# Fitting a minibinder to a muconolactone isomerase domain

The site on this bacterial muconolactone isomerase domain-containing protein posed a mixed chemical problem. A helix presented tyrosine rings among small and charged residues, while the neighbouring strands and loops offered polar backbone. A binder had to cover the nonpolar surface and also replace the hydrogen bonds that the backbone would otherwise make with water. Structures and effects on binding were all computed, not measured.

Target sequence: MHFMVINRTRPDLTAAQYQELGKLAEAFYTAPPAGIRLHSDWAAADGSGTYAILEAESLDLLEQVQTPFRPFVAMENIQVRPLSGWRK

Starting 91-residue minibinder: SEEEENRKFVGILNLPFEFKGKERYAFVFIFRDKEKKRLIARVQIISLKGGMLPVEEIPFDEGVTLDEAKEKILEMEEEIIEKAKEELEKQ

Predicted structure:
């Protein structure tokens, strides 16, 4: 399944919340979860958010992976399909 | 995408600072560049709108270890934070 994930870090995080977010990010990048494959990651040029195109085995898995981040990051998941198989 | 496959994540260092009375973090992602066989740090910050802003990239000499790169980044902390604040001022 393919998703576009729209991310925005929540405003007014405390010091402890920023430290926890950094720890979660380090764990994620050190040991990426199985069943998730990042295709591309983009930062809006105006700083309004980030956009990821990823493949996940299921929505439930994606939401499970996202759960620890949700206190710090607003995330919206939009299921998408590649525009492949256009004719001709 | 070729750049993403060329760089392997090996560590992170977070640099806290205050900007206009609010706490901010510069996130320093450290990668191993497979082609150049060296570490490179990518400094980025969370923007005032909750997105991401690039600040700079810092390459290290061949043979510099992760622990050594982190120490060098801490020695440069004030310079990194100054550049991060400059990027936030453009918001």
């Amino acid at each position: 399944m393919h998703f576009m994930v729209i991310n925005r870090t929540r405003p007014d995080l405390t010091a402890a919340q920023y430290q926890e977010l950094g720890k979660l990010a380090e764990a994620f990048y050190t040991a990426p979860p199985a069943g998730i494959r990042l295709h591309s990651d983009w930062a809006a040029a105006d700083g309004s958010g980030t956009y990821a195109i990823l493949e996940a085995e299921s929505l439930d898995l994606l939401e499970q992976v996202q759960t620890p981040f949700r206190p710090f990051v607003a995330m919206e998941n939009i299921q998408v399909r590649p525009l492949s198989g256009w004719r001709k | 995408s070729e750049e993403e496959e060329n760089r392997k994540f090996v560590g992170i260092l977070n640099l806290p600072f205050e900007f206009k009375g609010k706490e901010r973090y510069a996130f320093v992602f450290i990668f191993r560049d497979k082609e150049k066989k060296r570490l490179i740090a990518r400094v980025q910050i969370i923007s005032l709108k909750g997105g991401m802003l690039p600040v700079e990239e810092i390459p290290f000499d061949e043979g510099v270890t992760l622990d050594e790169a982190k120490e060098k980044i801490l020695e440069m902390e004030e310079e990194i934070i100054e550049k991060a604040k400059e990027e936030l001022e453009k918001q």

Each mutant was built on the best design so far, the incumbent, and compared with it. All mutations were in the binder.

## 1. E23Q and Y25F

The model's output for E23Q with Y25F was improved binding. Binder Gln23 kept the glutamate's contact with target Ala15 and also reached Tyr18. Binder Phe25 still lay against target Tyr18 and Gln19, but gave up the tyrosine's hydrogen bonds to Gln19 and the Ala15 backbone. Those bonds may have barely repaid the cost of displacing water, though neither mutation was tested alone. Both were carried forward.

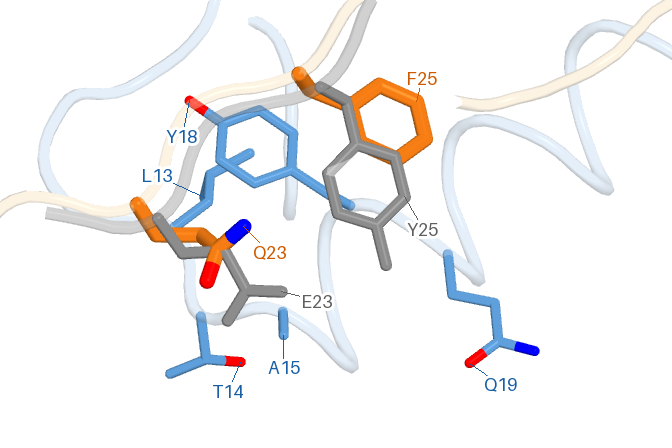
Y25F and E23Q near target Ala15, Tyr18 and Gln19, with old side chains gray, new ones orange and target residues blue. Only one of the repeated predictions is pictured each time, with dashes for its possible hydrogen bonds; the text goes by what most predictions agree on, which may be fewer bonds.

## 2. F9K and F25I

F9K and F25I in the binder were predicted to weaken binding. Binder Lys9 kept target Tyr29 and formed a salt bridge with Asp41, but lost Thr30. Binder Ile25 kept target Tyr18 but lost Gln19. New contacts elsewhere, with target Gly22 and Thr14, apparently did not make up for removing the aromatic rings. The incumbent stayed.

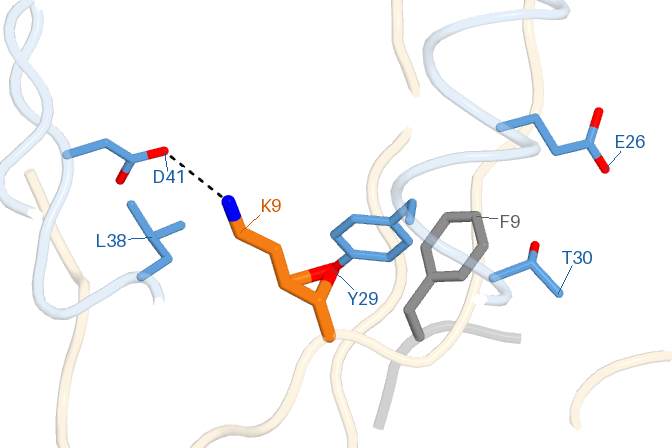
F9K near target Tyr29, Thr30 and Asp41.

## 3. E4K and G50Q

The bottom line on E4K with G50Q was far poorer predicted binding. The mutant could not be placed reliably on the target. Binder Glu4, in the first helix, had only grazed target Leu38, whereas binder Gly50, in the fourth strand, had bonded backbone to backbone with target Thr9. Crowding at that close approach seemed the likelier cause.

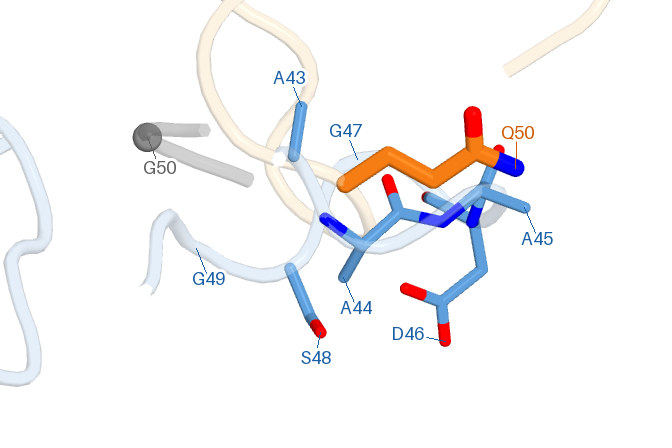
G50Q overlaid on the incumbent's pose, near target Ala43 through Gly49.

## 4. F9I and G51D

For F9I with G51D, the model returned greatly impaired binding and no dependable complex. Binder Phe9 had rested on target Tyr29 and Thr30, and binder Gly51 had shared a backbone hydrogen bond with target Gly47. Losing the ring or pushing a carboxylate toward the target loop could each have done harm.

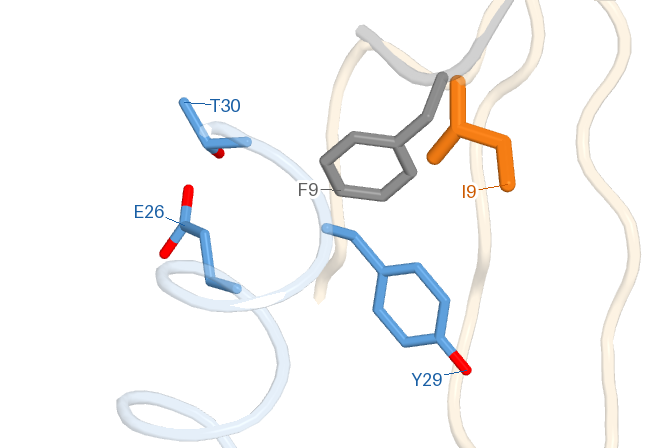
F9I overlaid on the incumbent's pose, near target Glu26, Tyr29 and Thr30.

## 5. I46W and M52Y

In the prediction, I46W and M52Y weakened binding severely, leaving the binder's position uncertain. Binder Ile46, in the third strand, had fitted against target Thr9 and Tyr18, and binder Met52 against target Thr50. Large, rigid rings may have needed more room than these aliphatic side chains occupied.

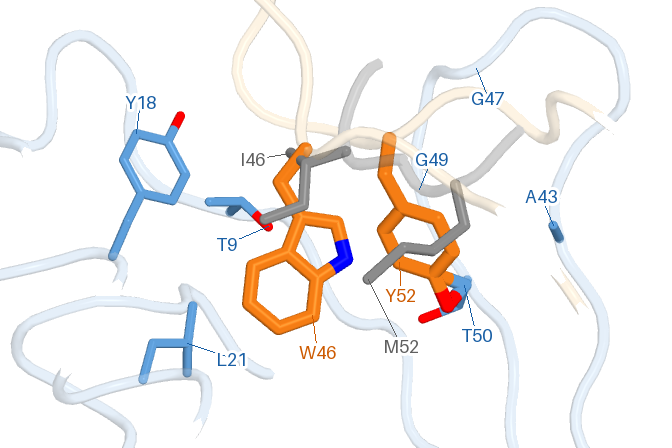
M52Y and I46W near target Thr9, Tyr18 and Thr50.

## 6. I12V, Q23D and L48P

The computed verdict on I12V, Q23D and L48P was improved binding. Binder Asp23 retained target Ala15 and Tyr18, added Thr14 and hydrogen-bonded to the Ala15 backbone, suggesting that a short acceptor suited the start of this helix. Binder Val12 still met target Glu26, and loop position 48 made no lasting contact before or after.

Elsewhere, binder Asn14 and Phe25 gained target Gly22 and binder Phe27 gained target Ala25, while binder Lys49 lost target Ser48. Closer seating along the helix may therefore have helped too. All three mutations entered the incumbent.

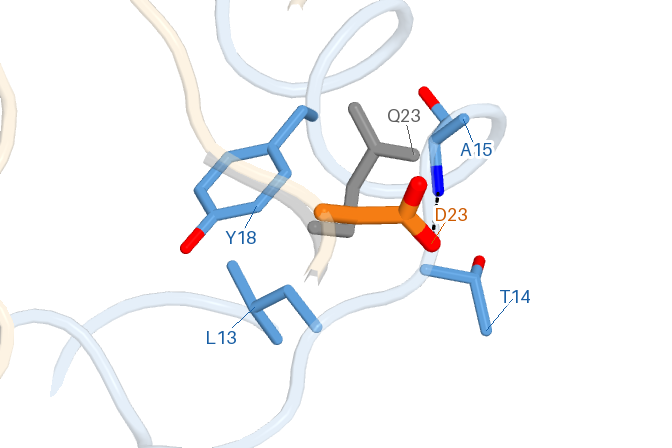
Q23D near target Thr14, Ala15 and Tyr18.

## 7. F25Q, I46K and G51Y

Modelling F25Q, I46K and G51Y gave greatly impaired binding, with no trustworthy arrangement of the chains. Binder Phe25 and Ile46 had both covered target Tyr18, and polar replacements probably suited that ring poorly. Binder Tyr51 also added bulk where glycine had bonded to target Gly47.

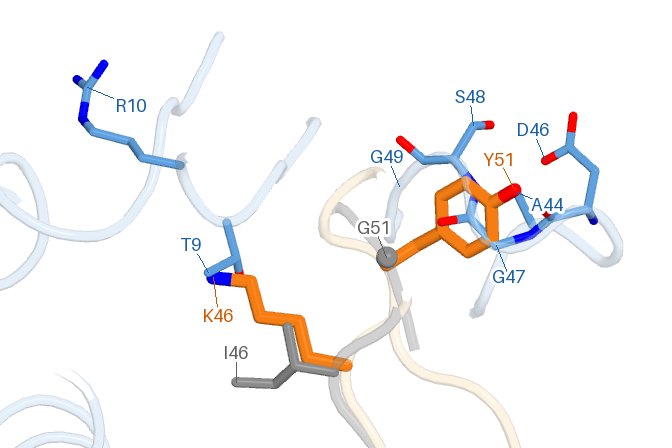
I46K and G51Y overlaid on the incumbent's pose, near target Thr9 and Gly47.

## 8. S47T and K49T

S47T and K49T in the binder sharply weakened predicted binding, and no clear docking emerged. Binder Ser47 and Lys49 had both touched target Gly47, with the serine hydrogen-bonding to its backbone. Threonine preserves a hydroxyl but branches close to the main chain, which may have distorted this turn from either position.

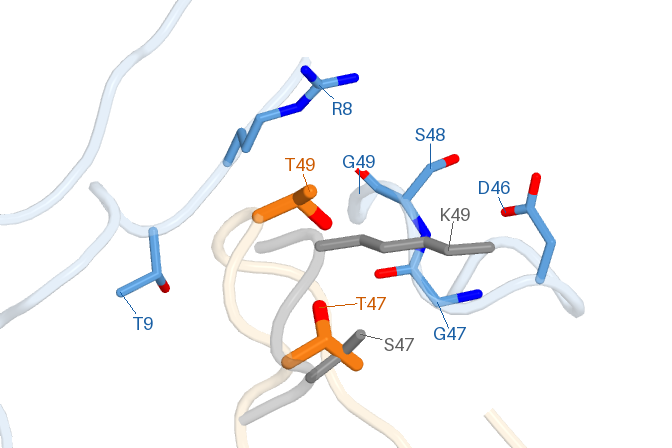
K49T and S47T overlaid on the incumbent's pose, near target Asp46, Gly47 and Ser48.

## 9. E4D, D23N and K49R

The bottom line on E4D, D23N and K49R was better predicted binding. Binder Asn23 stayed against target Ala15 and Tyr18, lost Thr14, and bonded to the backbone of Leu13 instead of Ala15. Binder Arg49 traded the lysine's contact with target Gly47 for a hydrogen bond to the Asp46 backbone. Binder position 4 went from glancing contact to none that persisted.

Amide and guanidinium groups both donate hydrogen bonds, so they plausibly suited exposed backbone carbonyls, although their contributions were not separated. All three mutations were kept.

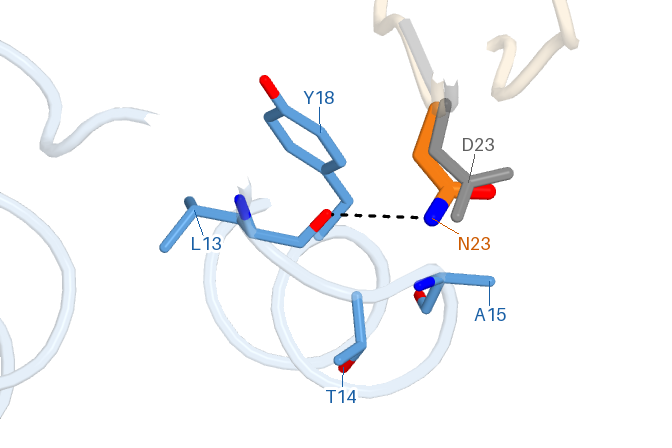
D23N near target Leu13, Ala15 and Tyr18.

## 10. N14S, G50E and G51L

The model's output for N14S, G50E and G51L was greatly impaired binding, without a reliable complex. Binder Asn14 had touched target Gly22 and bonded to its backbone, a reach that serine might lack. Replacing both binder glycines also threatened the backbone bonds to target Thr9 and Gly47.

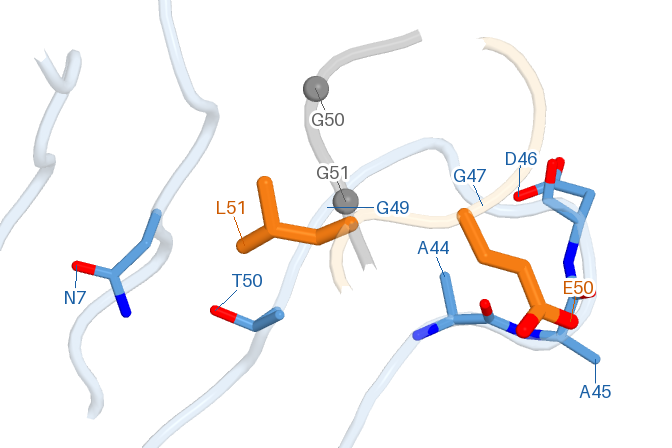
G50E and G51L overlaid on the incumbent's pose, near target Asn7, Asp46 and Gly47.

## 11. F29L, G50T and M52I

F29L, G50T and M52I were predicted to weaken binding greatly, and the interface was left unresolved. Binder Phe29 had met target Tyr29, while binder Gly50 and Met52 had engaged target Thr9 and Thr50, respectively. Branched side chains may have crowded the fourth strand, but the lost ring could also have mattered.

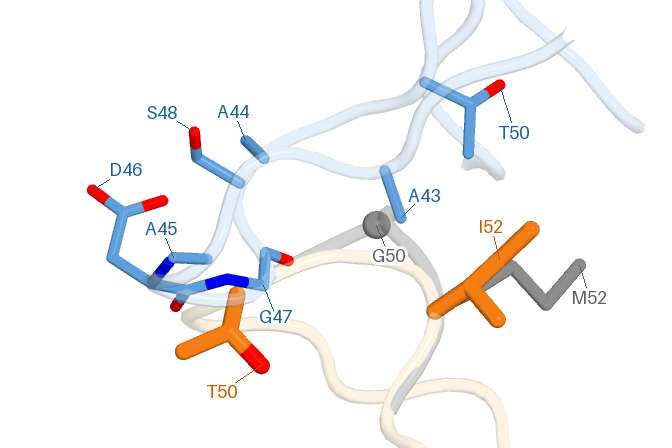
G50T and M52I overlaid on the incumbent's pose, near target Gly47 and Thr50.

## 12. N23E, F25Y and V55L

The computed verdict on N23E, F25Y and V55L was far poorer binding, with no credible placement. Binder Asn23 had bonded to target Leu13, binder Phe25 had covered target Tyr18 and Gly22, and binder Val55 had lacked a stable contact. The mutant restored the starting Glu23 and Tyr25, but those had once supported an interface, so the contacts did not explain the size of the drop.

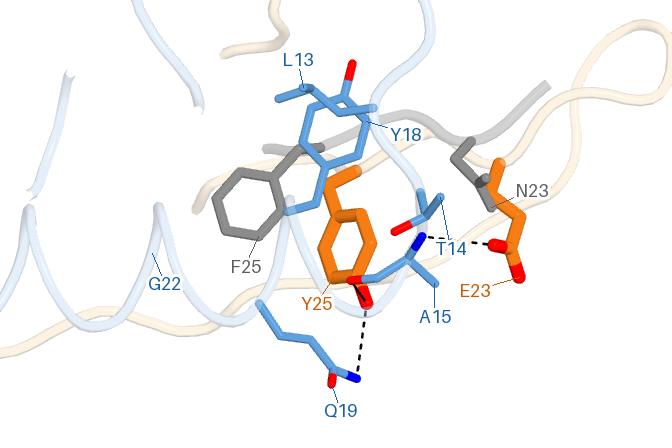
N23E and F25Y near target Leu13, Tyr18 and Gly22.

## 13. I46L, S47A and G50Y

For I46L, S47A and G50Y, the model returned severely impaired binding and no settled geometry. Binder Ala47 lacked the hydroxyl of the serine that had bonded to target Gly47. The other mutations altered binder residues that had met target Thr9, and a ring in place of glycine plausibly obstructed that approach.

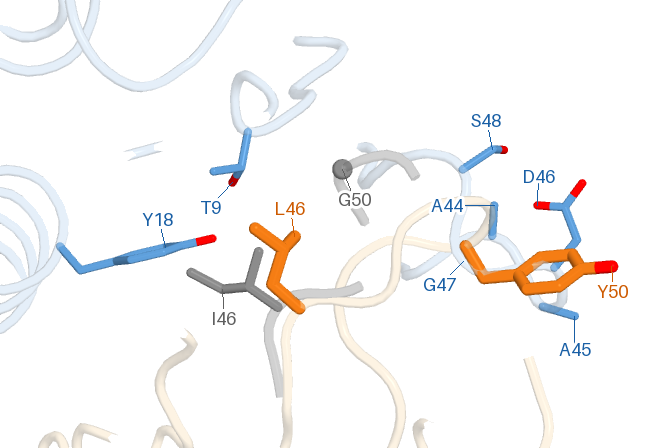
I46L and G50Y overlaid on the incumbent's pose, near target Thr9, Tyr18 and Gly47.

## 14. F27K and I46V

F27K and I46V in the binder greatly weakened predicted binding. Binder Phe27 had covered target Ala25, whereas lysine only brushed Leu21. Binder Val46 kept target Thr9 but fell short of Tyr18. Binder Asn14 and Phe25 both lost target Gly22, with the phenylalanine picking up Gln19. Reduced nonpolar packing appeared to have loosened the fit along the helix.

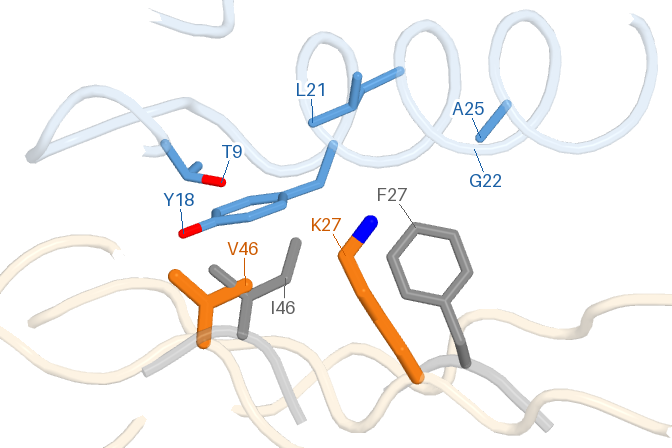
I46V and F27K near target Thr9, Tyr18, Leu21 and Ala25.

## 15. F9L, F27W and I46M

The bottom line on F9L, F27W and I46M was far poorer modelled binding. Binder Leu9 retained target Tyr29, binder Trp27 spread from target Ala25 onto Leu21 and Gly22, and binder Lys70 gained a salt bridge with target Glu26. However, binder Met46 held only target Thr9, losing Tyr18. Binder Asn14 lost its hydrogen bond to target Gly22, and binder Asn23 and Phe25 parted from target Ala15 and Gly22, respectively. The added contacts seemed to come at the expense of the existing fit.

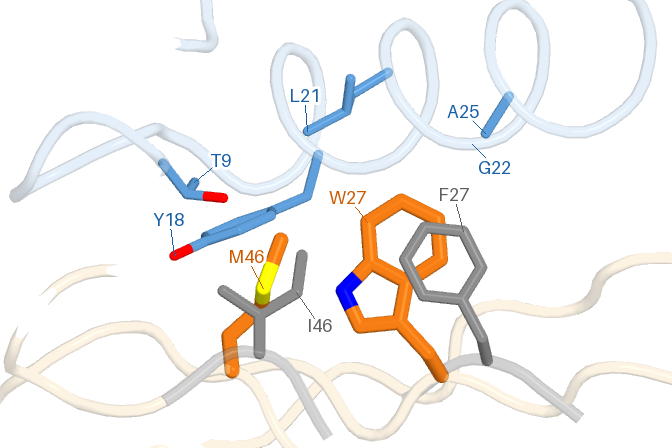
F27W and I46M near target Tyr18, Leu21, Gly22 and Ala25.

## 16. S47A, R49M and G51N

Modelling S47A, R49M and G51N gave greatly impaired binding and no convincing complex. Binder Ser47 and Gly51 had hydrogen-bonded to the backbone of target Gly47, and binder Arg49 to that of target Asp46. Removing side-chain donors while enlarging the glycine probably undermined the hold on this loop.

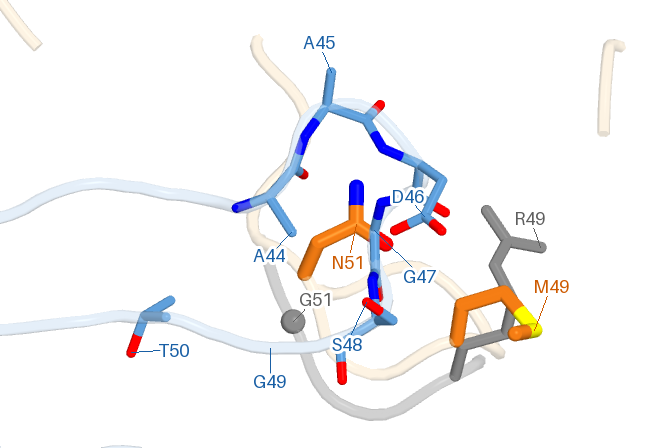
G51N and R49M overlaid on the incumbent's pose, near target Asp46 and Gly47.

## 17. R24Y and F29W

R24Y and F29W left predicted binding about as it was. Binder position 24 still only skimmed target Tyr18, and binder Trp29 met target Tyr29 as phenylalanine had, suggesting room for a larger ring. Binder Asn23 lost its bond to target Leu13 without an evident net cost. The incumbent stayed.

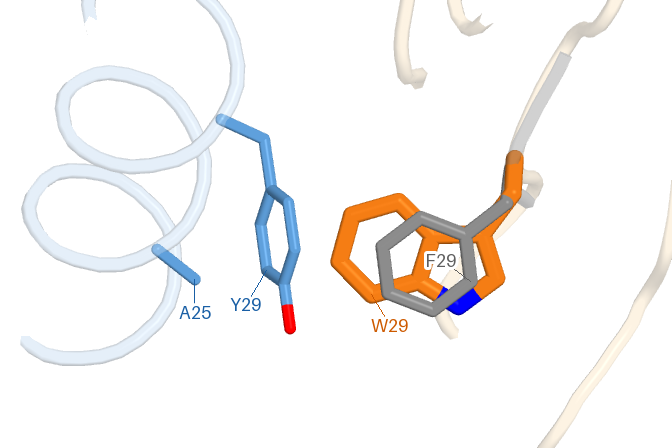
F29W near target Ala25 and Tyr29.

## What the target asked of a binder

The best design was mutant 9, which was predicted to bind far better than the start, through a confidently modelled interface. It carried E4D, I12V, E23N, Y25F, L48P and K49R.

Final sequence: SEEDENRKFVGVLNLPFEFKGKNRFAFVFIFRDKEKKRLIARVQIISPRGGMLPVEEIPFDEGVTLDEAKEKILEMEEEIIEKAKEELEKQ

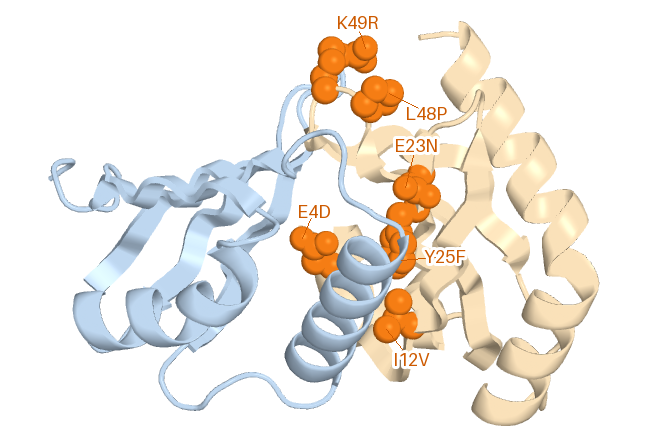
The final complex, with the target pale blue, the binder pale orange and side chains that differ from the start as orange spheres.

Along the target helix, the predictions favored nonpolar cover: binder Phe25 and Ile46 on target Tyr18, binder Phe27 on target Ala25, binder Val12 on target Glu26, and aromatic rings at binder positions 9 and 29 on target Tyr29. Around this cover they favored polar side chains able to bond to backbone, with binder Asn14, Asn23, Ser47 and Arg49 reaching target Gly22, Leu13, Gly47 and Asp46, respectively. Binder Met52 rested on target Thr50, and binder Lys22, never varied, formed a salt bridge with target Asp12.

The predictions also favored keeping binder Gly50 and Gly51, whose backbones paired with target Thr9 and Gly47. Every mutant that replaced either glycine, or binder Ile46 or Ser47, fared far worse, though always alongside other mutations. They argued against adding bulk beside the target loop, removing its hydrogen-bond partners, or putting charge into the nonpolar face.